Nanobody design against a tail assembly chaperone

Target, tail assembly chaperone: MATKTTTARKPAAKKQPSAAELARREAQSKRDTGAPQPVHVEVMGIALDVDPTDVDDFDAMVAMEQGDYRPMLELLIPDEGEREAALTALREESGKLRYSKVVEFVQSVFQSLRQGN

Starting nanobody (both chains are numbered sequentially): QVQLQESGGGLVQPGGSLRLSCTASESIDSIFYMGWYRQISGKERELVARINLYLGYTDYSDSVKGRFTITRDNTKNTVYLQMNSLKRGDTAVYYCNAFLASGGQVSKIWGQGTQVTVSS

Here is the predicted structure of the unmutated complex.
């Protein structure tokens, strides 16, 4: 019994965009929707500019809940020098940096950014 | 101390809907997020949905995305979970959860759980 194996060509995919093209489309869509501009925040003697869309990150929130505030601080203060200066400002005179003090700072930033109910 | 009170669980047929409520005993100004986890019998507790109470951003597990919606009413210290198109696999105890900072303390708190049963 002879079997004929015919490799069917897949139909040409209609205009399938590359990953880079999809990323550009997503970035344009965010701009076109009027995404919030950075907001200036001054809390606990620390000044920063925060883009509210940059802090939509539950992984950073969960890390903070588990005692690791670094991912959240990296979102709020991307510049390492400014971030270290903020941590220094939060230290007690003894040099101790309390986890709860860092969380309080983050909470105050979110309270300043609060939108709606 | 903040306490969470859940309600709205029950028995429903596949394809049906339920709405869960979770009310905090005090103002939610100190709460970063509230959410729902569930424990399916024989499995570990898993995320269902959560909402950032300051900015309103939401997060859903893939298994419920498009079927469940979490919303908040900060004036009532309450979050809601609207569960549509329920499946037998959604049968579980649903726990409300909150992450908060108040009075120099950081804590994670849980409600007592409410049973959702999807069965014909």
């Amino acid at each position: 019994m002879a079997t004929k194996t015919t490799t069917a060509r897949k139909p040409a995919a209609k205009k399938q965009p590359s990953a880079a093209e999809l990323a550009r489309r997503e970035a344009q869509s965010k701009r076109d929707t009027g995404a919030p501009q950075p907001v200036h925040v001054e809390v606990m003697g620390i000044a920063l500019d925060v883009d509210p869309t940059d802090v939509d990150d539950f992984d950073a929130m969960v890390a903070m809940e588990q005692g690791d505030y670094r991912p959240m601080l990296e979102l709020l203060i991307p510049d390492e020098g400014e971030r270290e200066a903020a941590l220094t400002a939060l230290r007690e005179e003894s040099g101790k940096l309390r986890y709860s003090k860092v969380v309080e700072f983050v909470q105050s930033v979110f309270q300043s950014l609060r939108q709606g109910n | 101390q903040v306490q969470l009170q859940e309600s709205g669980g029950g028995l429903v047929q596949p394809g049906g809907s339920l709405r869960l409520s979770c009310t905090a005993s005090e103002s939610i100004d100190s709460i970063f997020y509230m959410g729902w986890y569930r424990q399916i019998s024989g499995k570990e507790r898993e995320l269902v949905a959560r909402i950032n109470l300051y900015l309103g951003y939401t997060d859903y597990s893939d298994s419920v995305k498009g079927r469940f919606t979490i919303t908040r009413d900060n004036t009532k210290n309450t979050v809601y979970l609207q569960m549509n198109s329920l499946k037998r696999g959604d049968t579980a105890v649903y726990y409300c959860n909150a992450f908060l900072a108040s009075g120099g303390q950081v804590s994670k708190i849980w409600g007592q759980g409410t049973q959702v049963t999807v069965s014909s």

All structures and binding effects described here are computed, and none has been measured.

Candidate 1. Phe32→His replaces a CDR1 ring that rests against target Met61, Met64, Val103, Val106, Gln107 and Phe110. With the starting nanobody as the baseline, the predicted effect is strongly affinity-reducing. No reliable pose emerges. Histidine is smaller and more polar than phenylalanine, and probably suits this largely hydrophobic patch poorly.

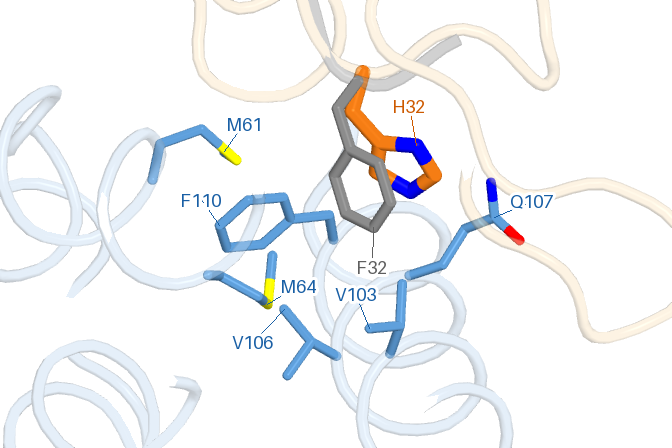
Phe32→His overlaid on the baseline pose near target Met61, Met64, Val103 and Phe110, with the old side chain gray, the new one orange and target residues blue. Only one of the repeated predictions is pictured each time, with dashes for its possible hydrogen bonds; the text follows the consensus of the predictions, so the two can differ.

Candidate 2. Tyr33→Arg changes the next CDR1 residue, which lies against target Phe58 and Met61 and hydrogen-bonds to Glu65. The computed call is much worse than the baseline, and the binder cannot be placed with confidence. Arginine could in principle pair with the glutamate, but it gives up the rigid ring that likely both covers the hydrophobic residues and positions a polar tip.

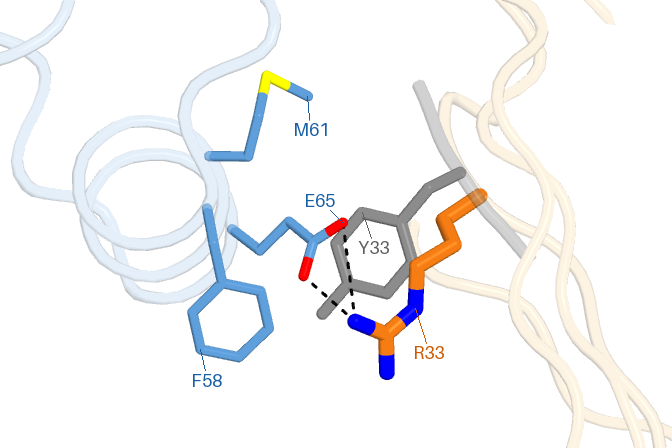
Tyr33→Arg with target Phe58, Met61 and Glu65.

Candidate 3. Phe32→Ile puts a branched aliphatic side chain in place of the ring lying among target Met61, Met64, Val103 and Phe110. This binder is predicted to underperform the baseline by a wide margin. Its pose is uncertain. Hydrophobicity alone seems insufficient here, perhaps because isoleucine lacks the reach and flat face of phenylalanine.

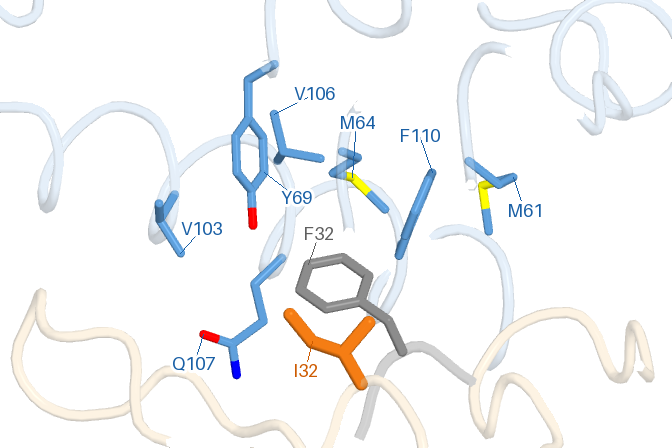
Phe32→Ile with target Met61, Met64, Tyr69, Val103 and Phe110.

Candidate 4. Ala101→Asp adds a charge in CDR3, at a residue whose backbone hydrogen-bonds to target Gln107. Given this replacement, the binder is expected to bind far more weakly. It adopts a different pose, in which Asp101 touches Gln107 without the backbone bond. A carboxylate is costly to bury and may keep the loop from approaching as it does with alanine.

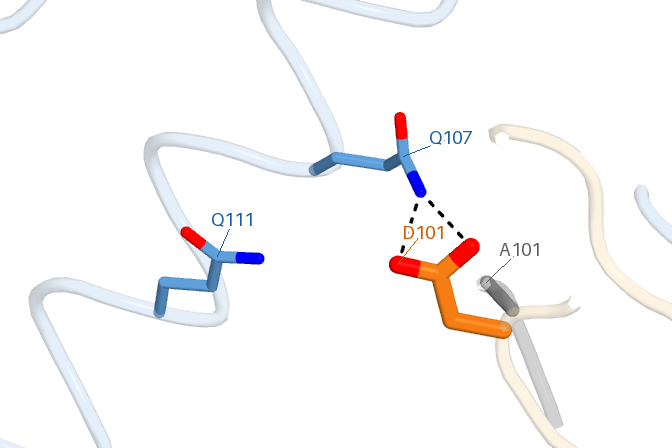
Ala101→Asp near target Gln107 and Gln111, with the baseline binder overlaid on the new pose.

Candidate 5. Lys108→Glu reverses the charge of a CDR3 residue that lies against target Glu65 and forms a salt bridge with it. In the model, this binder engages the target less tightly than the baseline does. The pose changes, and Glu108 has no lasting contact with the target. The likely cause is that an attraction to Glu65 becomes a repulsion.

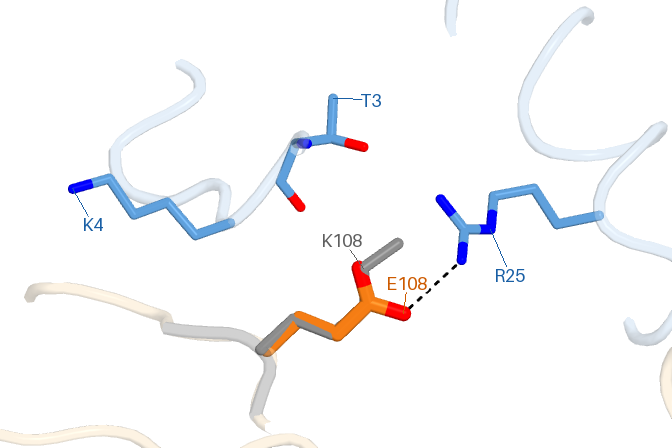
Lys108→Glu with target Thr3, Lys4 and Arg25, with the baseline binder overlaid on the new pose.

Candidate 6. Phe32→Tyr adds a hydroxyl to the ring that contacts the target's hydrophobic patch around Met61, Val103 and Phe110. Predicted affinity moves sharply downward, and no dependable pose is found. The hydroxyl may lack room or a hydrogen-bond partner. Taken with histidine and isoleucine, this suggests a site that selects for both the shape and the nonpolar character of phenylalanine.

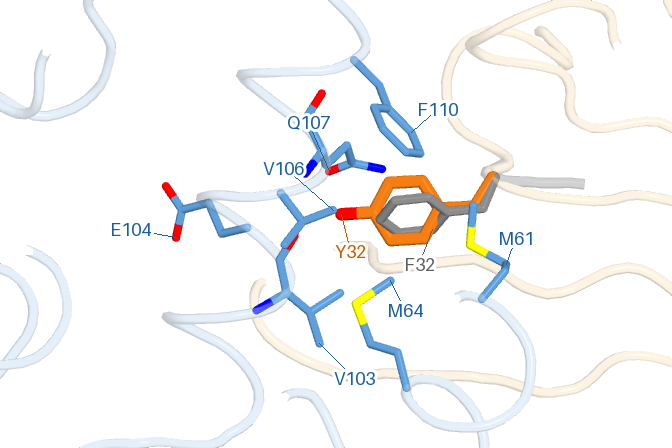
Phe32→Tyr overlaid on the baseline pose near target Met61, Met64, Val103, Glu104 and Phe110.

Candidate 7. Tyr54→Phe removes the hydroxyl from a CDR2 residue that hydrogen-bonds to target Gln107 and leans on Phe110, Gln111 and Arg114. The replacement is modelled as strongly affinity-reducing. The complex has no well-defined arrangement. Since the ring is retained, the bond to Gln107 is probably an important part of what tyrosine supplies on this helix.

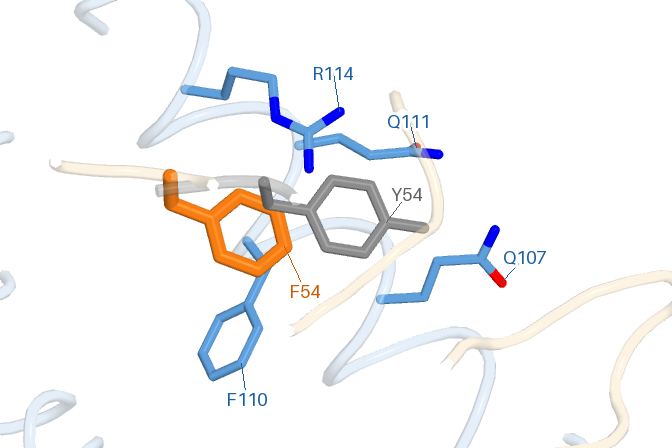
Tyr54→Phe with target Gln107, Phe110, Gln111 and Arg114.

Candidate 8. Leu55→Phe enlarges the neighbouring CDR2 residue, which touches target Leu113. The prediction comes out much worse than the baseline, with no trustworthy pose. Both side chains are hydrophobic, so shape is the likelier explanation: a broad, rigid ring may not fit where leucine does.

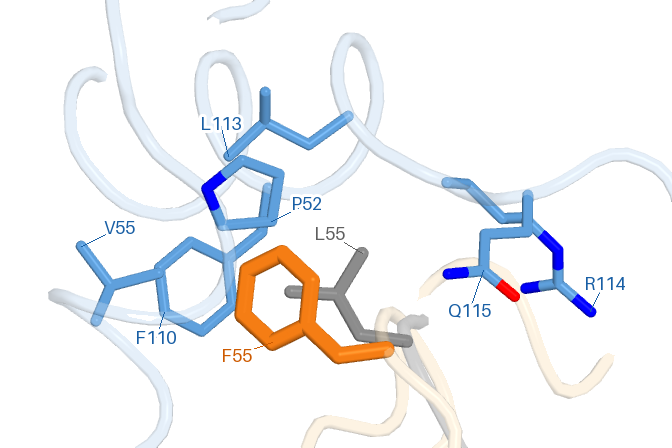
Leu55→Phe with target Pro52, Val55, Phe110, Leu113 and Arg114.

Candidate 9. Val106→Leu lengthens a CDR3 side chain that sits against target Tyr99, Ser100 and Val103. This binder is predicted to outperform the baseline and becomes the new baseline. The pose shifts, and Leu106 meets target Met61, Met64 and Glu65. Binder Tyr33 and Asn52 gain hydrogen bonds to target Asp56, while binder Phe32 leaves Met64. Binder Asp29 gives up its salt bridge with target Arg114, and its backbone hydrogen bond moves from Gln111 to Arg114. The longer side chain plausibly reaches the methionines better, though the gain may owe as much to the resettled interface.

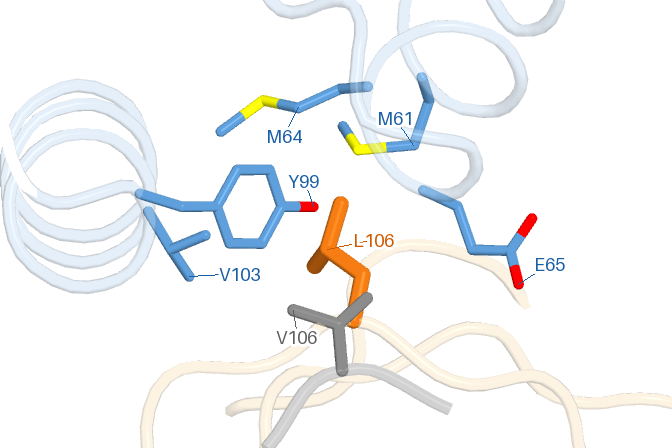
Val106→Leu with target Met61, Met64, Glu65, Tyr99 and Val103, with the earlier binder overlaid on the new pose.

Candidate 10. Asp29→Ser removes a charge from CDR1, at the residue that now has a backbone hydrogen bond with target Arg114. The binder is expected to bind much less well than the Leu106 baseline. Ser29 keeps that bond, but the pose shifts. Binder Tyr33 and Asn52 lose their bonds to target Asp56, and Tyr33 leaves Met61 and bonds to Glu65 again. Binder Phe32 regains target Met64, and binder Tyr54 forms a backbone bond with target Gln115. These additions evidently do not compensate. Aspartate may help hold the pose through loop shape or longer-range attraction to Arg114.

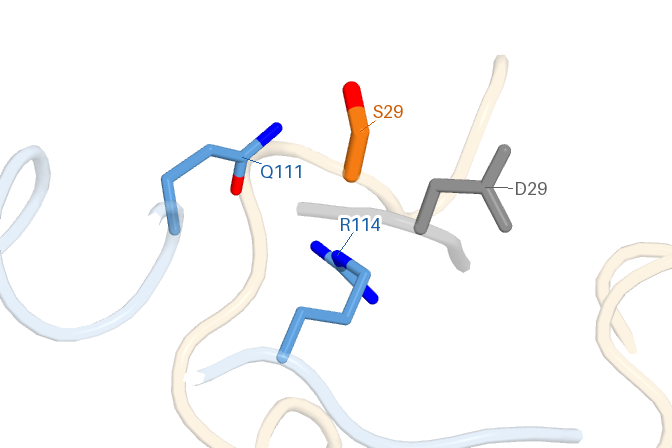
Asp29→Ser with target Gln111 and Arg114.

Candidate 11. Arg50→Met puts an uncharged side chain at a CDR2 position that rests on target Phe58. The modelled binder holds the target far less tightly than the baseline does. Met50 still touches Phe58, but backbone hydrogen bonds disappear between binder Ser30 and target Gln107, and between binder Leu53 and target Arg114. Arginine may offer the ring a cation–π interaction or brace the nearby loops, neither of which simple hydrophobic contact would replace.

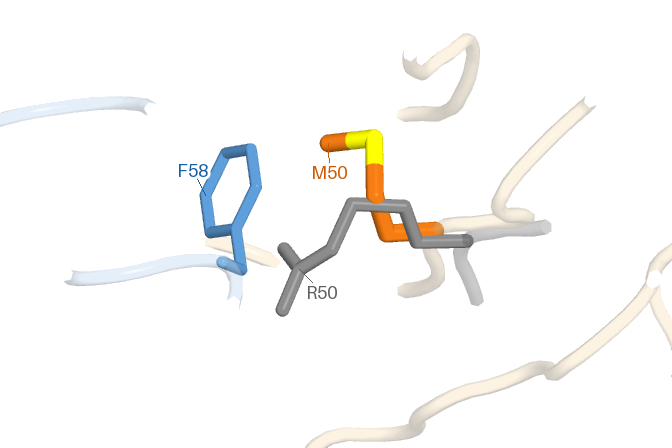
Arg50→Met with target Phe58.

Candidate 12. Ser102→Val alters a CDR3 residue that has no persistent contact with the target. Computed affinity moves upward, and this design becomes the baseline, carrying Leu106 and Val102. Val102 also stays clear of the target, and the only contact change is that binder Leu55 no longer touches target Phe110. The contacts do not explain the gain. A β-branched residue might restrict the loop to a useful shape, but that is conjecture.

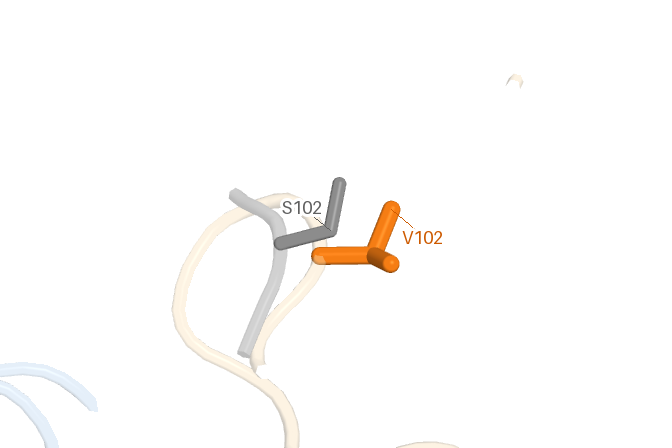
Ser102→Val, with no target residue close enough to be drawn.

Candidate 13. Tyr54→Trp enlarges the CDR2 ring that bonds to target Gln107 and lies along Phe110, Gln111 and Arg114. The predicted effect is a large loss of affinity, and no convincing pose results. Tryptophan can donate a hydrogen bond, but from a different place on a bulkier ring. Together with the phenylalanine result, this suggests that the site needs tyrosine's particular placement of ring and hydroxyl.

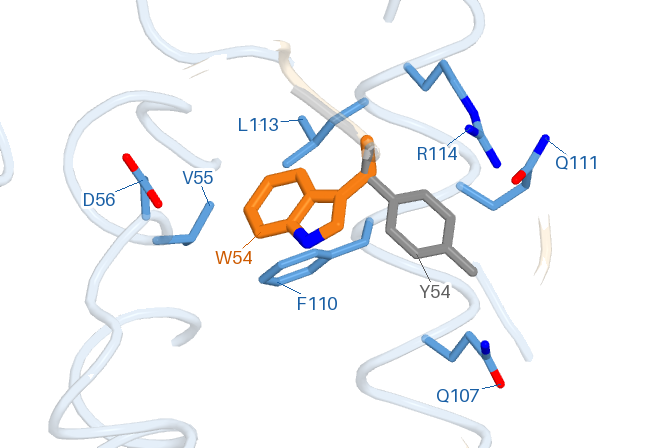
Tyr54→Trp overlaid on the baseline pose near target Asp56, Gln107, Phe110, Gln111 and Arg114.

Candidate 14. Phe99→Thr puts a small polar residue in CDR3, in place of a ring that covers target Phe58, Met61, Val62 and Glu65. The computed verdict is far worse than the baseline. The binder's placement becomes uncertain. Threonine is probably too short to span this stretch of helix, leaving its hydrophobic face poorly covered.

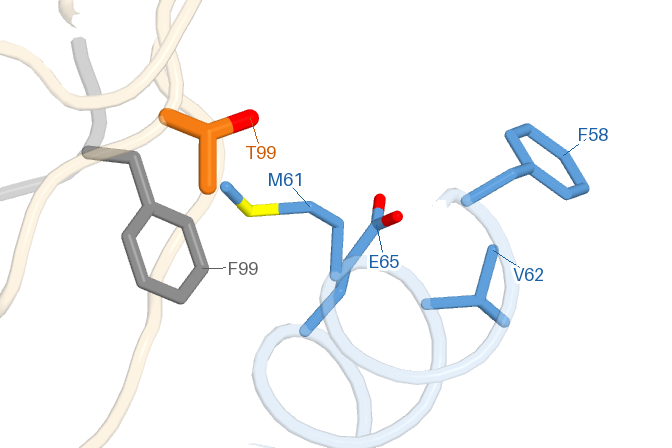
Phe99→Thr with target Phe58, Met61, Val62 and Glu65.

Candidate 15. Tyr33→Phe removes the hydroxyl from the CDR1 residue that now hydrogen-bonds to target Asp56 while resting on Phe58 and Met61. This binder is predicted to fall well short of the baseline, and it yields no reliable pose. Phenylalanine offers a ring without a donor, and the earlier arginine offers donors without a ring. The position appears to need both.

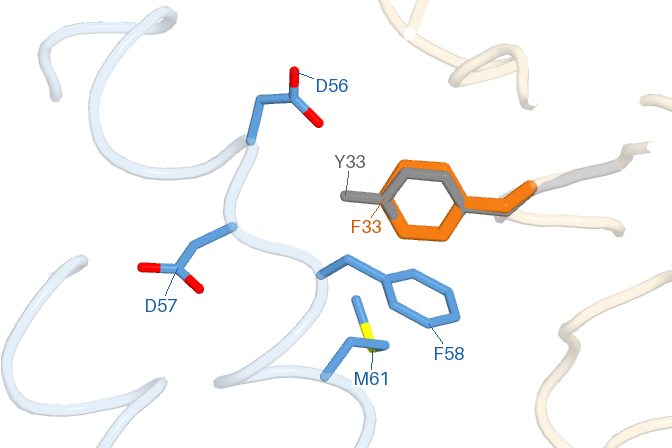
Tyr33→Phe overlaid on the baseline pose near target Asp56, Asp57, Phe58 and Met61.

Candidate 16. Ser107→Arg places a long, positive side chain at a CDR3 position that only grazes target Glu65. With it, the binder is expected to bind far worse. Arg107 forms no salt bridge or other stable target contact. Binder Tyr33 and Asn52 lose their hydrogen bonds to target Asp56, and binder Ser30 loses its backbone bond to target Gln107. New contacts join binder Phe32 to target Met64 and binder Asn52 to target Phe58, and binder Tyr57 bonds to the backbone of target Pro52. The added bulk may disturb how the loops sit without reaching an acidic partner.

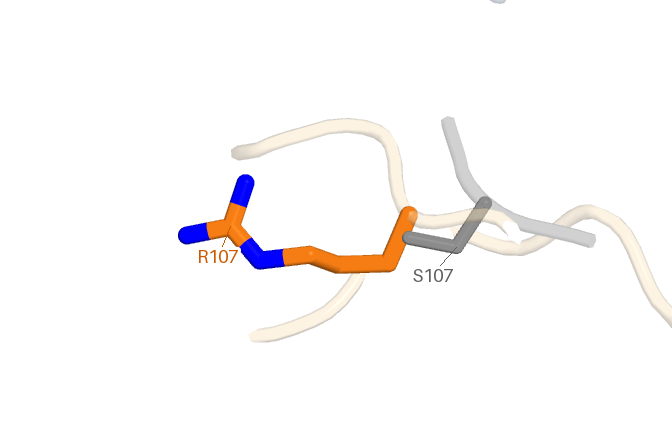
Ser107→Arg, with no target residue close enough to be drawn.

The best design overall is candidate 12, which carries Ser102→Val/Val106→Leu. It is predicted to bind far better than the starting nanobody, and its interface is modelled with confidence.

Final sequence: QVQLQESGGGLVQPGGSLRLSCTASESIDSIFYMGWYRQISGKERELVARINLYLGYTDYSDSVKGRFTITRDNTKNTVYLQMNSLKRGDTAVYYCNAFLAVGGQLSKIWGQGTQVTVSS

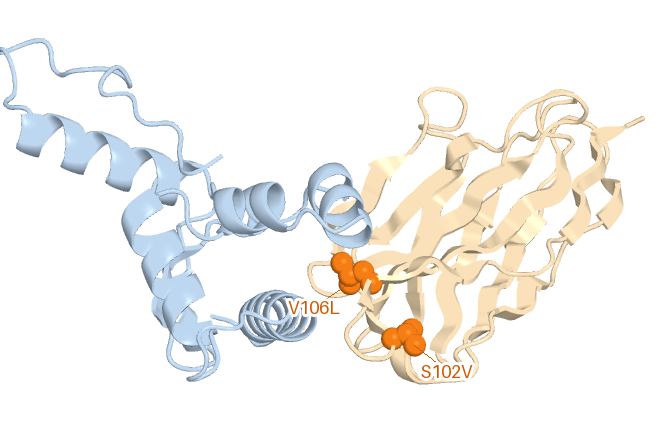
The whole final complex, with the target pale blue, the binder pale orange and side chains that differ from the start as orange spheres.

The predictions favor a binder that covers the target's hydrophobic helical surface with closely fitted side chains. Binder Phe32 lies on target Met61, Gln107 and Phe110, and binder Phe99 on target Phe58, Met61, Val62 and Glu65. Leucine suits binder position 55, against target Leu113, and is preferred to valine at binder position 106, where it finally meets target Met64, Glu65 and Val103. Valine is favored over serine at binder position 102, although it contacts nothing on the target.

The favored polar anchors are tyrosines that combine packing with a hydrogen bond. Binder Tyr33 joins binder Asn52 in bonding to target Asp56, and binder Tyr54 bonds to target Gln107. Backbone hydrogen bonds tie binder Asp29 and Leu53 to target Arg114, and binder Ser30 to target Gln107. The models also prefer to keep the binder's charges at Asp29, Arg50 and Lys108, although Lys108 is tested only in the starting design and has no salt bridge in the final one.

On the binder, the predictions argue against changing the shape or polarity of Phe32, removing either anchoring hydroxyl, enlarging Tyr54 or Leu55, and shrinking Phe99. They also disfavor an acid at position 101 or 108 and an arginine at 33 or 107, even with an acidic target residue nearby.